A tryptophan on a β-strand is the most distinctive residue at this site on SulA, a cell division inhibitor from Alkalimonas. Its broad indole ring shares the neighbourhood with leucines, an isoleucine and a few positively charged side chains.

The target sequence is: MSSPQSRKQTSMNISNQPGLHYCLPSAEQQESRYLHELLQQQQHAKGWTLILAPETTSLKVLADMEVFQQSRTLLIHRKQIQDLAGTLKKAILAGTCSCIINFAELTDLQQTHELSLLAESCGCAVYCFTTNTSWCH

The binder is a nanobody, and it starts as: QVQLQESGGGLVQAGGSLRLSCAASGNTDDFPLMGWYRQAPGKEREFVAAISDRGTTDYADSVKGRFTISRDNAKNTVYLQMNSLKPEDTAVYYCASPFNDYWGQGTQVTVSS

In silico complex, binder last:
Amino acid sequence: MSSPQSRKQTSMNISNQPGLHYCLPSAEQQESRYLHELLQQQQHAKGWTLILAPETTSLKVLADMEVFQQSRTLLIHRKQIQDLAGTLKKAILAGTCSCIINFAELTDLQQTHELSLLAESCGCAVYCFTTNTSWCH
Amino acid sequence: QVQLQESGGGLVQAGGSLRLSCAASGNTDDFPLMGWYRQAPGKEREFVAAISDRGTTDYADSVKGRFTISRDNAKNTVYLQMNSLKPEDTAVYYCASPFNDYWGQGTQVTVSS
């Protein structure tokens, strides 16, 4: 069995394959460990890591990470986004980001599918840290 | 609509210096990354330097220690200070906002031996 099958260990084994990945941490400590591992994976990548629409708590977690301060990261705040799907498409197509950490909700299934295919074809891994909005109804 | 206009290119002797400028006009709130790329005749365009809106920089290995990228957000201008220039630095230099697929027209830099 190949090493990619060890995803459930306490040390996070996060896939770096292009496409959309859903990250549903149950607590802030798990989110912090997830983000740290993602940034460690990107530390020697040729591309930038885009952090899209982070919450204030997630920004505080990132600010305390040495790996975040050493990484090539780009930040787009929620209030700068008028069209989430459009922003993601531009970031994927530009080819400058190998990794996108997305905290914004993707609620349109067709747009999400299109984004997944685009990310796969462009070699970009998109990690969605979104809560299920159906739980908040 | 955004326009990028480079300036500051020219002819310089090896070991000399040039400072390139890139003025951006239009709505720049969507420019998290600005950069410089270059293309020598017969070669593919290559990355030179980039700077984020938070001031994080990145450089190609071939220019580290010699080139410095900076930005003035009040003027929407990005600069490339090029020191210790070599004949291999001869190229057309392009300013870019690659997320938005905006590219300048380019400015020629020629380094003579």

Residues are numbered sequentially along each chain, without an antibody numbering scheme. All structures and outcomes here come from computed predictions, not from measurements. Each mutant is compared with the parent sequence, meaning the best design so far. The starting nanobody has no reliably predicted position on the target.

The nanobody with methionine in place of Leu33, in CDR1, is predicted to be a comparable hit to the parent sequence. Both side chains are hydrophobic and similar in size, but neither version settles into a dependable pose, so there are no contacts to compare. Leucine stays.

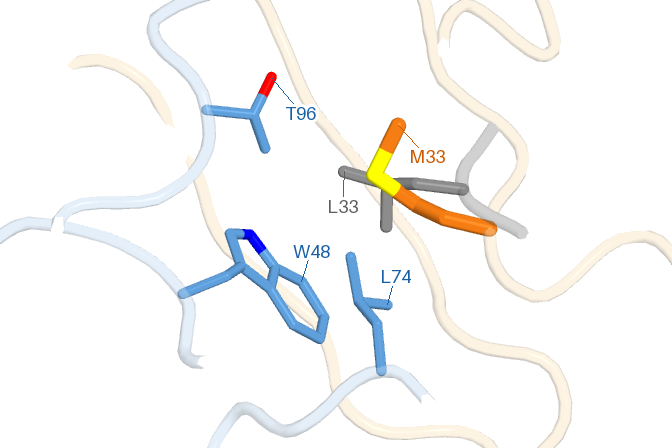
Methionine in place of Leu33 near the target's Trp48, Leu74 and Thr96, with the old side chain gray, the new one orange and target residues blue. Only one of the repeated predictions is pictured each time, with dashes for its possible hydrogen bonds; a bond that most other predictions lack is treated as absent in the text.

Tyrosine in place of Leu33 gives a looser predicted binder than the parent sequence. The pose is still uncertain, so we can only guess that a rigid ring is harder to accommodate than leucine or methionine.

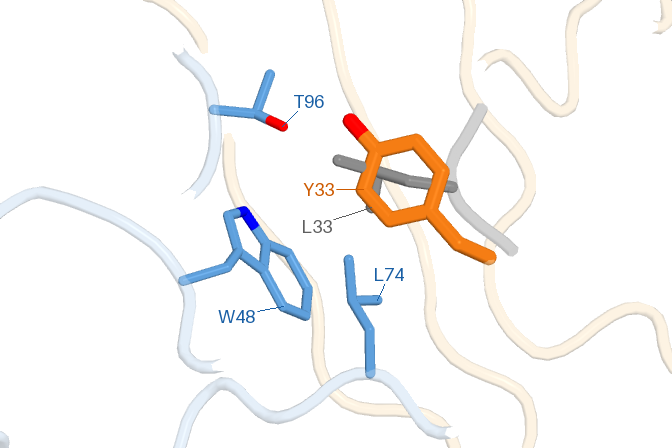
Tyrosine in place of Leu33, with the target's Trp48, Leu74 and Thr96.

Compared with the parent sequence, the mutant carrying glutamate in place of Asp58, in CDR2, shows a loss of predicted affinity. The replacement keeps the negative charge and lengthens the side chain by one carbon. With neither design placed reliably, contacts cannot explain the loss.

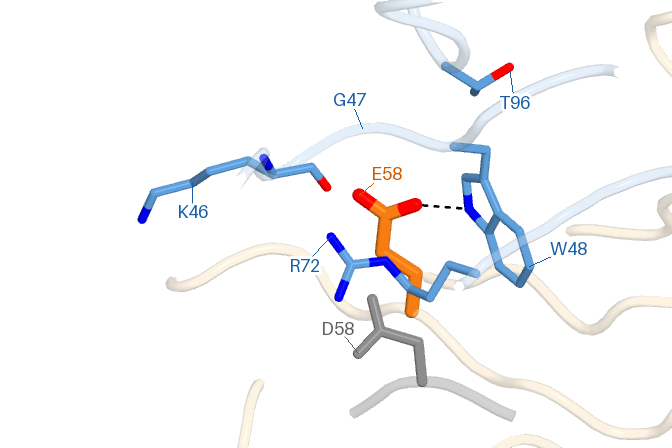
Glutamate in place of Asp58, with the target's Lys46, Gly47, Trp48, Arg72 and Thr96.

Isoleucine in place of Thr56, also in CDR2, improves predicted binding. A credible pose now appears, with Ile56 resting against the target's Trp48 and Arg72. Isoleucine keeps threonine's branched shape but trades its hydroxyl for more hydrocarbon, which plausibly covers the indole and the arginine's stalk better. This mutant becomes the parent sequence.

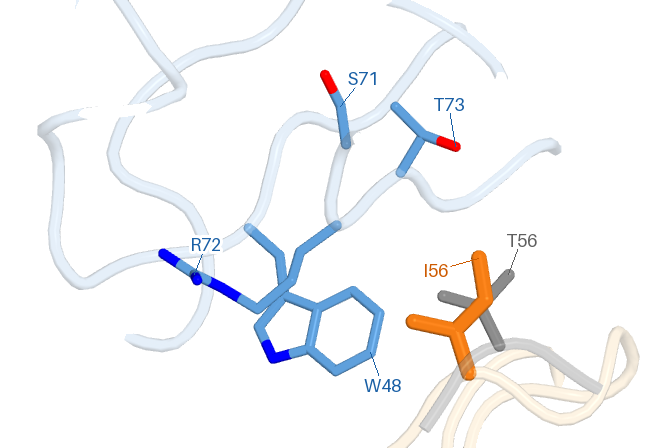
Isoleucine in place of Thr56, with the target's Trp48, Ser71, Arg72 and Thr73.

With aspartate in place of Ser52, in CDR2, the nanobody is a far stronger predicted hit. Serine simply lies against the target's Trp48, whereas aspartate keeps that contact and adds a hydrogen bond, presumably accepting it from the indole NH.

The wider interface shifts too. The backbone of the binder's Asp30 hydrogen-bonds to the target's Gln80, and framework Tyr37 meets the target's Ala94 and bonds to its backbone. Meanwhile, the binder's Arg54 loses a hydrogen bond to Thr73, and its Asp58 leaves Arg72. The gain may therefore reflect a better overall seating as well as the bond to tryptophan. Asp52 is carried forward.

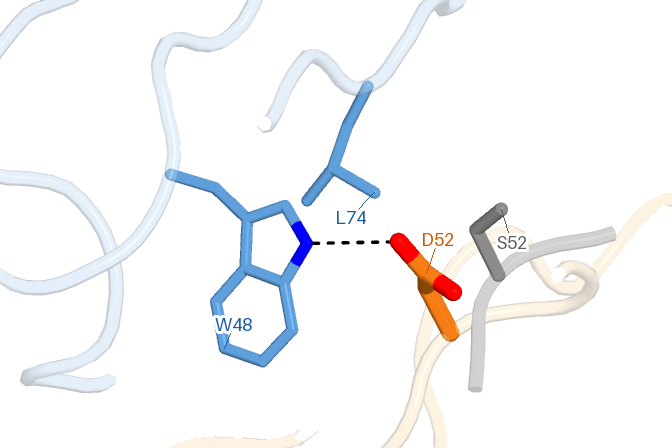
Aspartate in place of Ser52, with the target's Trp48 and Leu74.

Tyrosine in place of Ile56 yields a nanobody expected to bind about as tightly as the parent sequence. The ring lies against the target's Trp48 and Arg72 just as isoleucine does, suggesting that either shape can cover this spot. The binder's Arg54 picks up a hydrogen bond to the backbone of the target's Gln69, with no evident net benefit. Isoleucine stays.

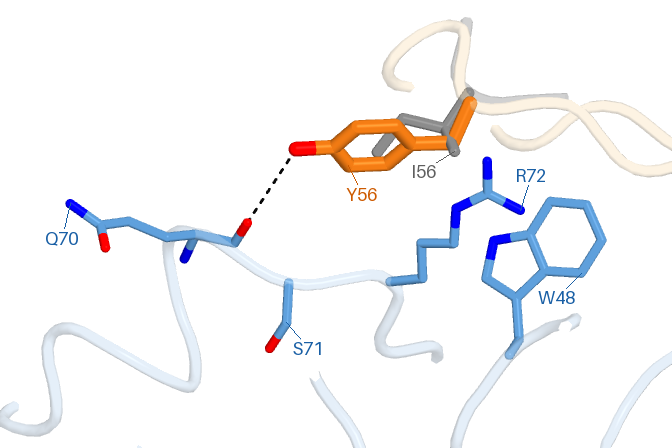
Tyrosine in place of Ile56, with the target's Trp48, Gln70, Ser71 and Arg72.

The mutant carrying asparagine in place of Asp58 shows a large loss of predicted affinity. In the parent sequence, Asp58 forms a salt bridge with the target's Lys46. Neutral asparagine still touches Trp48, but offers only a hydrogen bond to the lysine's backbone.

Elsewhere, the binder's Asp52 gains contact with Leu74, while its Asp30, Pro32 and Ile56 lose their holds on Gln80, Leu74 and Trp48, respectively. Charge probably matters at position 58, and the earlier glutamate result suggests that length does too.

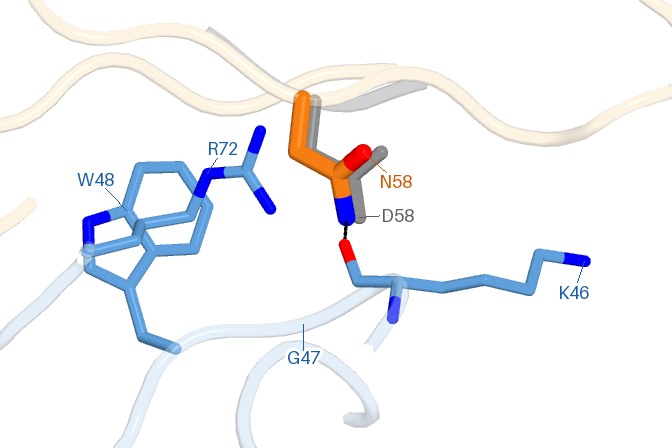
Asparagine in place of Asp58, with the target's Lys46, Gly47, Trp48 and Arg72.

Isoleucine in place of Ala50, in CDR2, greatly weakens predicted binding. Alanine's methyl group sits against the target's Trp48, and with isoleucine the model no longer finds a dependable pose. There seems to be too little room here for a larger, branched side chain.

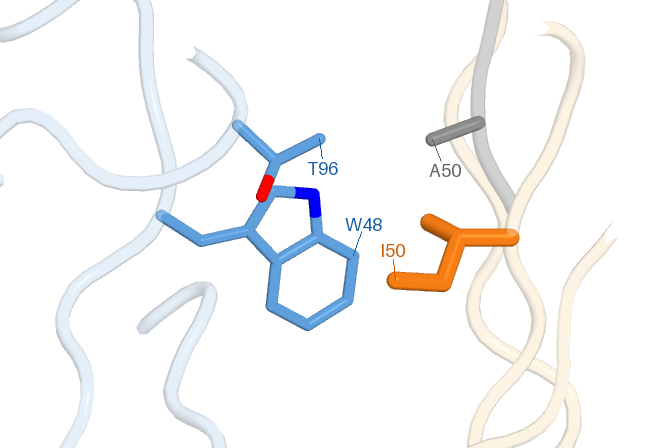
Isoleucine in place of Ala50, with the target's Trp48 and Thr96.

The nanobody with isoleucine in place of Pro32, in CDR1, is a stronger predicted hit than the parent sequence. Proline touches the target's Leu74, while isoleucine reaches both Leu74 and Ile76, likely burying more of that hydrophobic strand.

Around it, the binder's Asp52 gains contact with Leu74, and its Asp30 now bonds to Gln80 through the side chain instead of the backbone. The binder's Arg54 gives up a bond to the backbone of Ser71, and its Phe99 leaves Leu50. Ile32 joins Asp52 and Ile56 in the parent sequence.

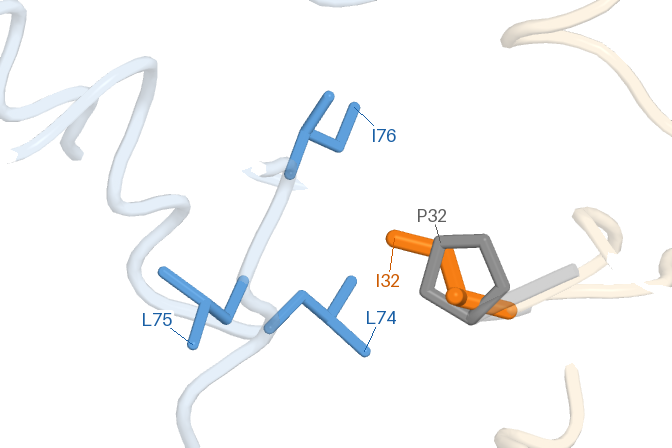
Isoleucine in place of Pro32, with the target's Leu74, Leu75 and Ile76.

Phenylalanine in place of Asp53, in CDR2, makes a far looser predicted binder. Asp53 has no lasting contact with the target, yet the mutant loses its reliable pose, so contacts do not explain this result. The aspartate may help the loop hold its shape.

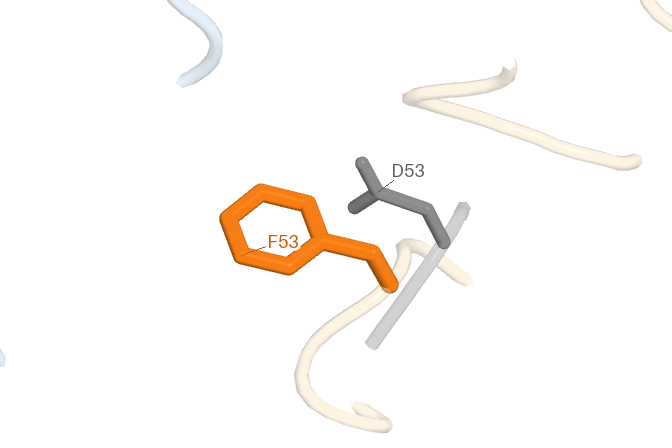
Phenylalanine in place of Asp53, with no target residue close enough to draw.

Next to the parent sequence, the mutant carrying phenylalanine in place of Tyr59 shows essentially no change in predicted affinity. This CDR2 residue hydrogen-bonds to the target's Lys46 through its own backbone, and that bond survives removal of the ring's hydroxyl. Tyrosine stays.

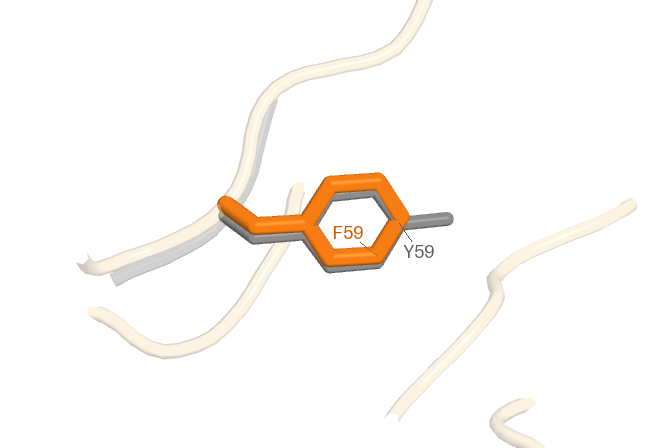
Phenylalanine in place of Tyr59, with no target residue close enough to draw.

Tyrosine in place of Arg54, in CDR2, weakens predicted binding. Arginine hydrogen-bonds to the backbone of the target's Thr73, whereas tyrosine makes no lasting contact. A long, flexible hydrogen-bond donor seems better able to reach this strand than a stiff ring.

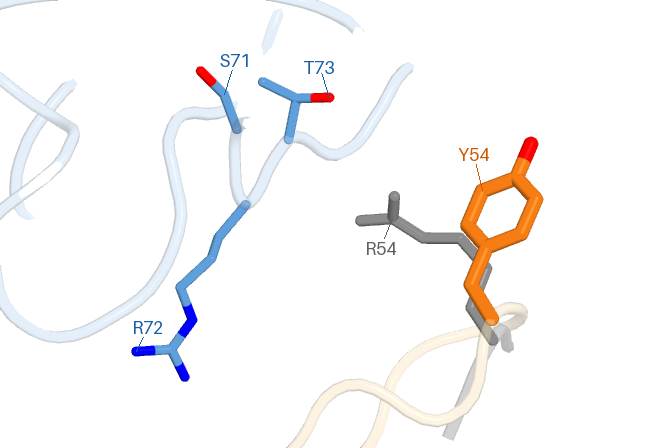
Tyrosine in place of Arg54, with the target's Ser71, Arg72 and Thr73.

With methionine in place of Ala50, the nanobody is a far weaker predicted hit. Alanine's snug contact with the target's Trp48 again gives way to an uncertain pose. Methionine is unbranched and flexible yet fares badly like isoleucine, which points to size as the problem.

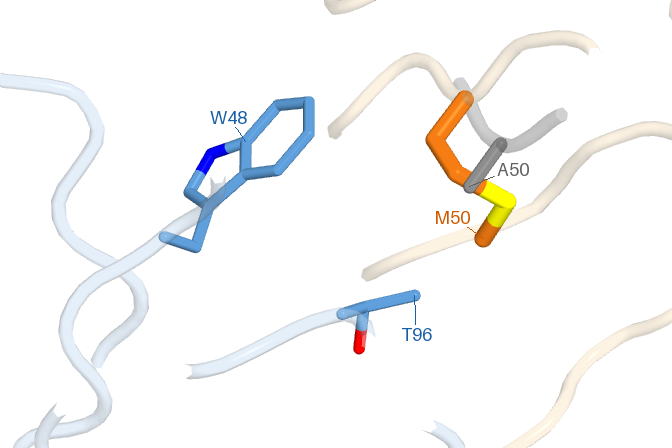
Methionine in place of Ala50, with the target's Trp48 and Thr96.

Phenylalanine in place of Leu33 produces a much looser predicted binder than the parent sequence. Both residues touch the target's Trp48, Leu74 and Thr96, but in the mutant the binder's Asp30 loses its bond to Gln80 and its Ile56 lifts off Trp48. The ring may prop the surfaces apart, which would fit the earlier results with tyrosine and methionine.

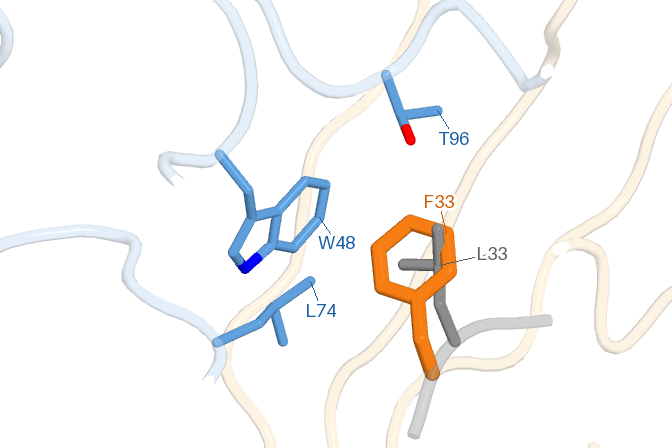
Phenylalanine in place of Leu33, with the target's Trp48, Leu74 and Thr96.

The mutant carrying isoleucine in place of Asp52 shows a steep loss of predicted affinity. Aspartate hydrogen-bonds to the target's Trp48 and nestles against both it and Leu74, while the isoleucine version has no trustworthy pose. Despite the hydrophobic neighbours, this position appears to need a compact polar group that can bond to the indole.

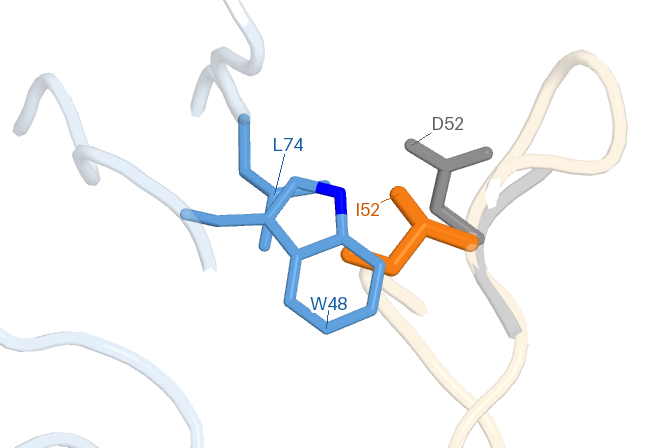
Isoleucine in place of Asp52, laid onto the parent's pose, with the target's Trp48 and Leu74.

Glutamate in place of Ile56 has no appreciable effect on predicted binding. It still lies against the target's Trp48, and a salt bridge to Arg72 takes over from isoleucine's nonpolar contact with that residue. The exchange seems roughly even, and isoleucine stays.

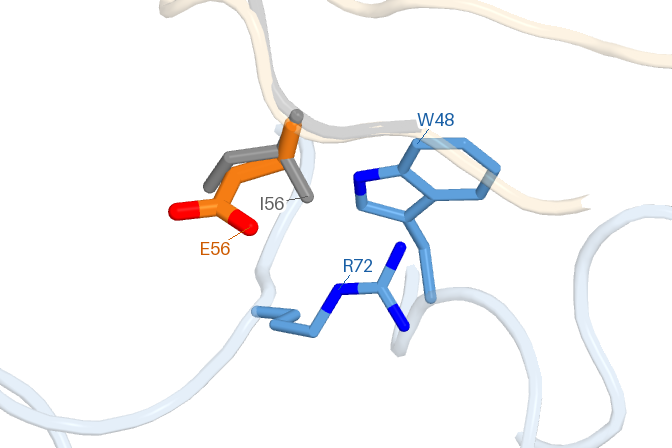
Glutamate in place of Ile56, with the target's Trp48 and Arg72.

The best design overall carries Ile32, Asp52 and Ile56. It is predicted to bind far better than the starting nanobody, with a confidently modelled interface.

Its sequence is: QVQLQESGGGLVQAGGSLRLSCAASGNTDDFILMGWYRQAPGKEREFVAAIDDRGITDYADSVKGRFTISRDNAKNTVYLQMNSLKPEDTAVYYCASPFNDYWGQGTQVTVSS

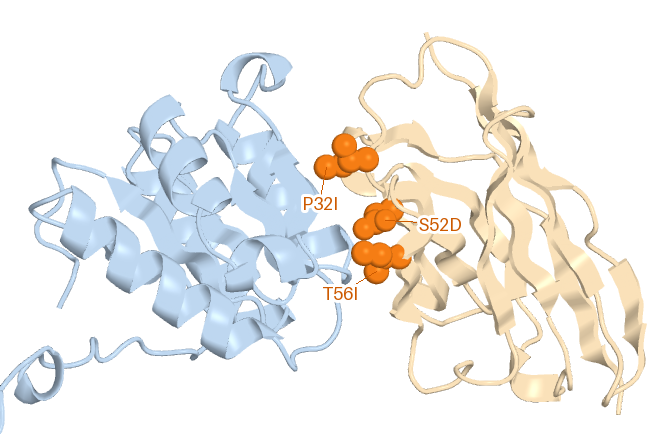
The final complex, with the target pale blue, the binder pale orange and the side chains that differ from the start as orange spheres.

The predictions favor a binder fitted closely around the target's Trp48. That means a small alanine at binder position 50, a hydrogen-bonding aspartate at 52, and a leucine-sized, nonaromatic side chain at 33. Position 56, between Trp48 and Arg72, is more forgiving, with isoleucine, tyrosine and glutamate all serving. At 32, isoleucine suits the hydrophobic stretch formed by the target's Leu74 and Ile76.

Around this core, the models favor keeping the binder's Arg54 for its bond to the Thr73 backbone, along with Asp53 and Asp58. In the final pose, Asp58 bonds to the backbone of the target's Gly47, and framework Asp61 supplies the salt bridge to Lys46. The binder's Asp30 holds Gln80, while its Tyr37 and the CDR3 residues Pro98 and Phe99 gather around the target's Ala94, though no replacement tests these positions.

The replacements the predictions argue against are added bulk at 50, aromatic rings at 33, 53 or 54, a hydrophobic side chain at 52, and a longer or neutral stand-in for Asp58.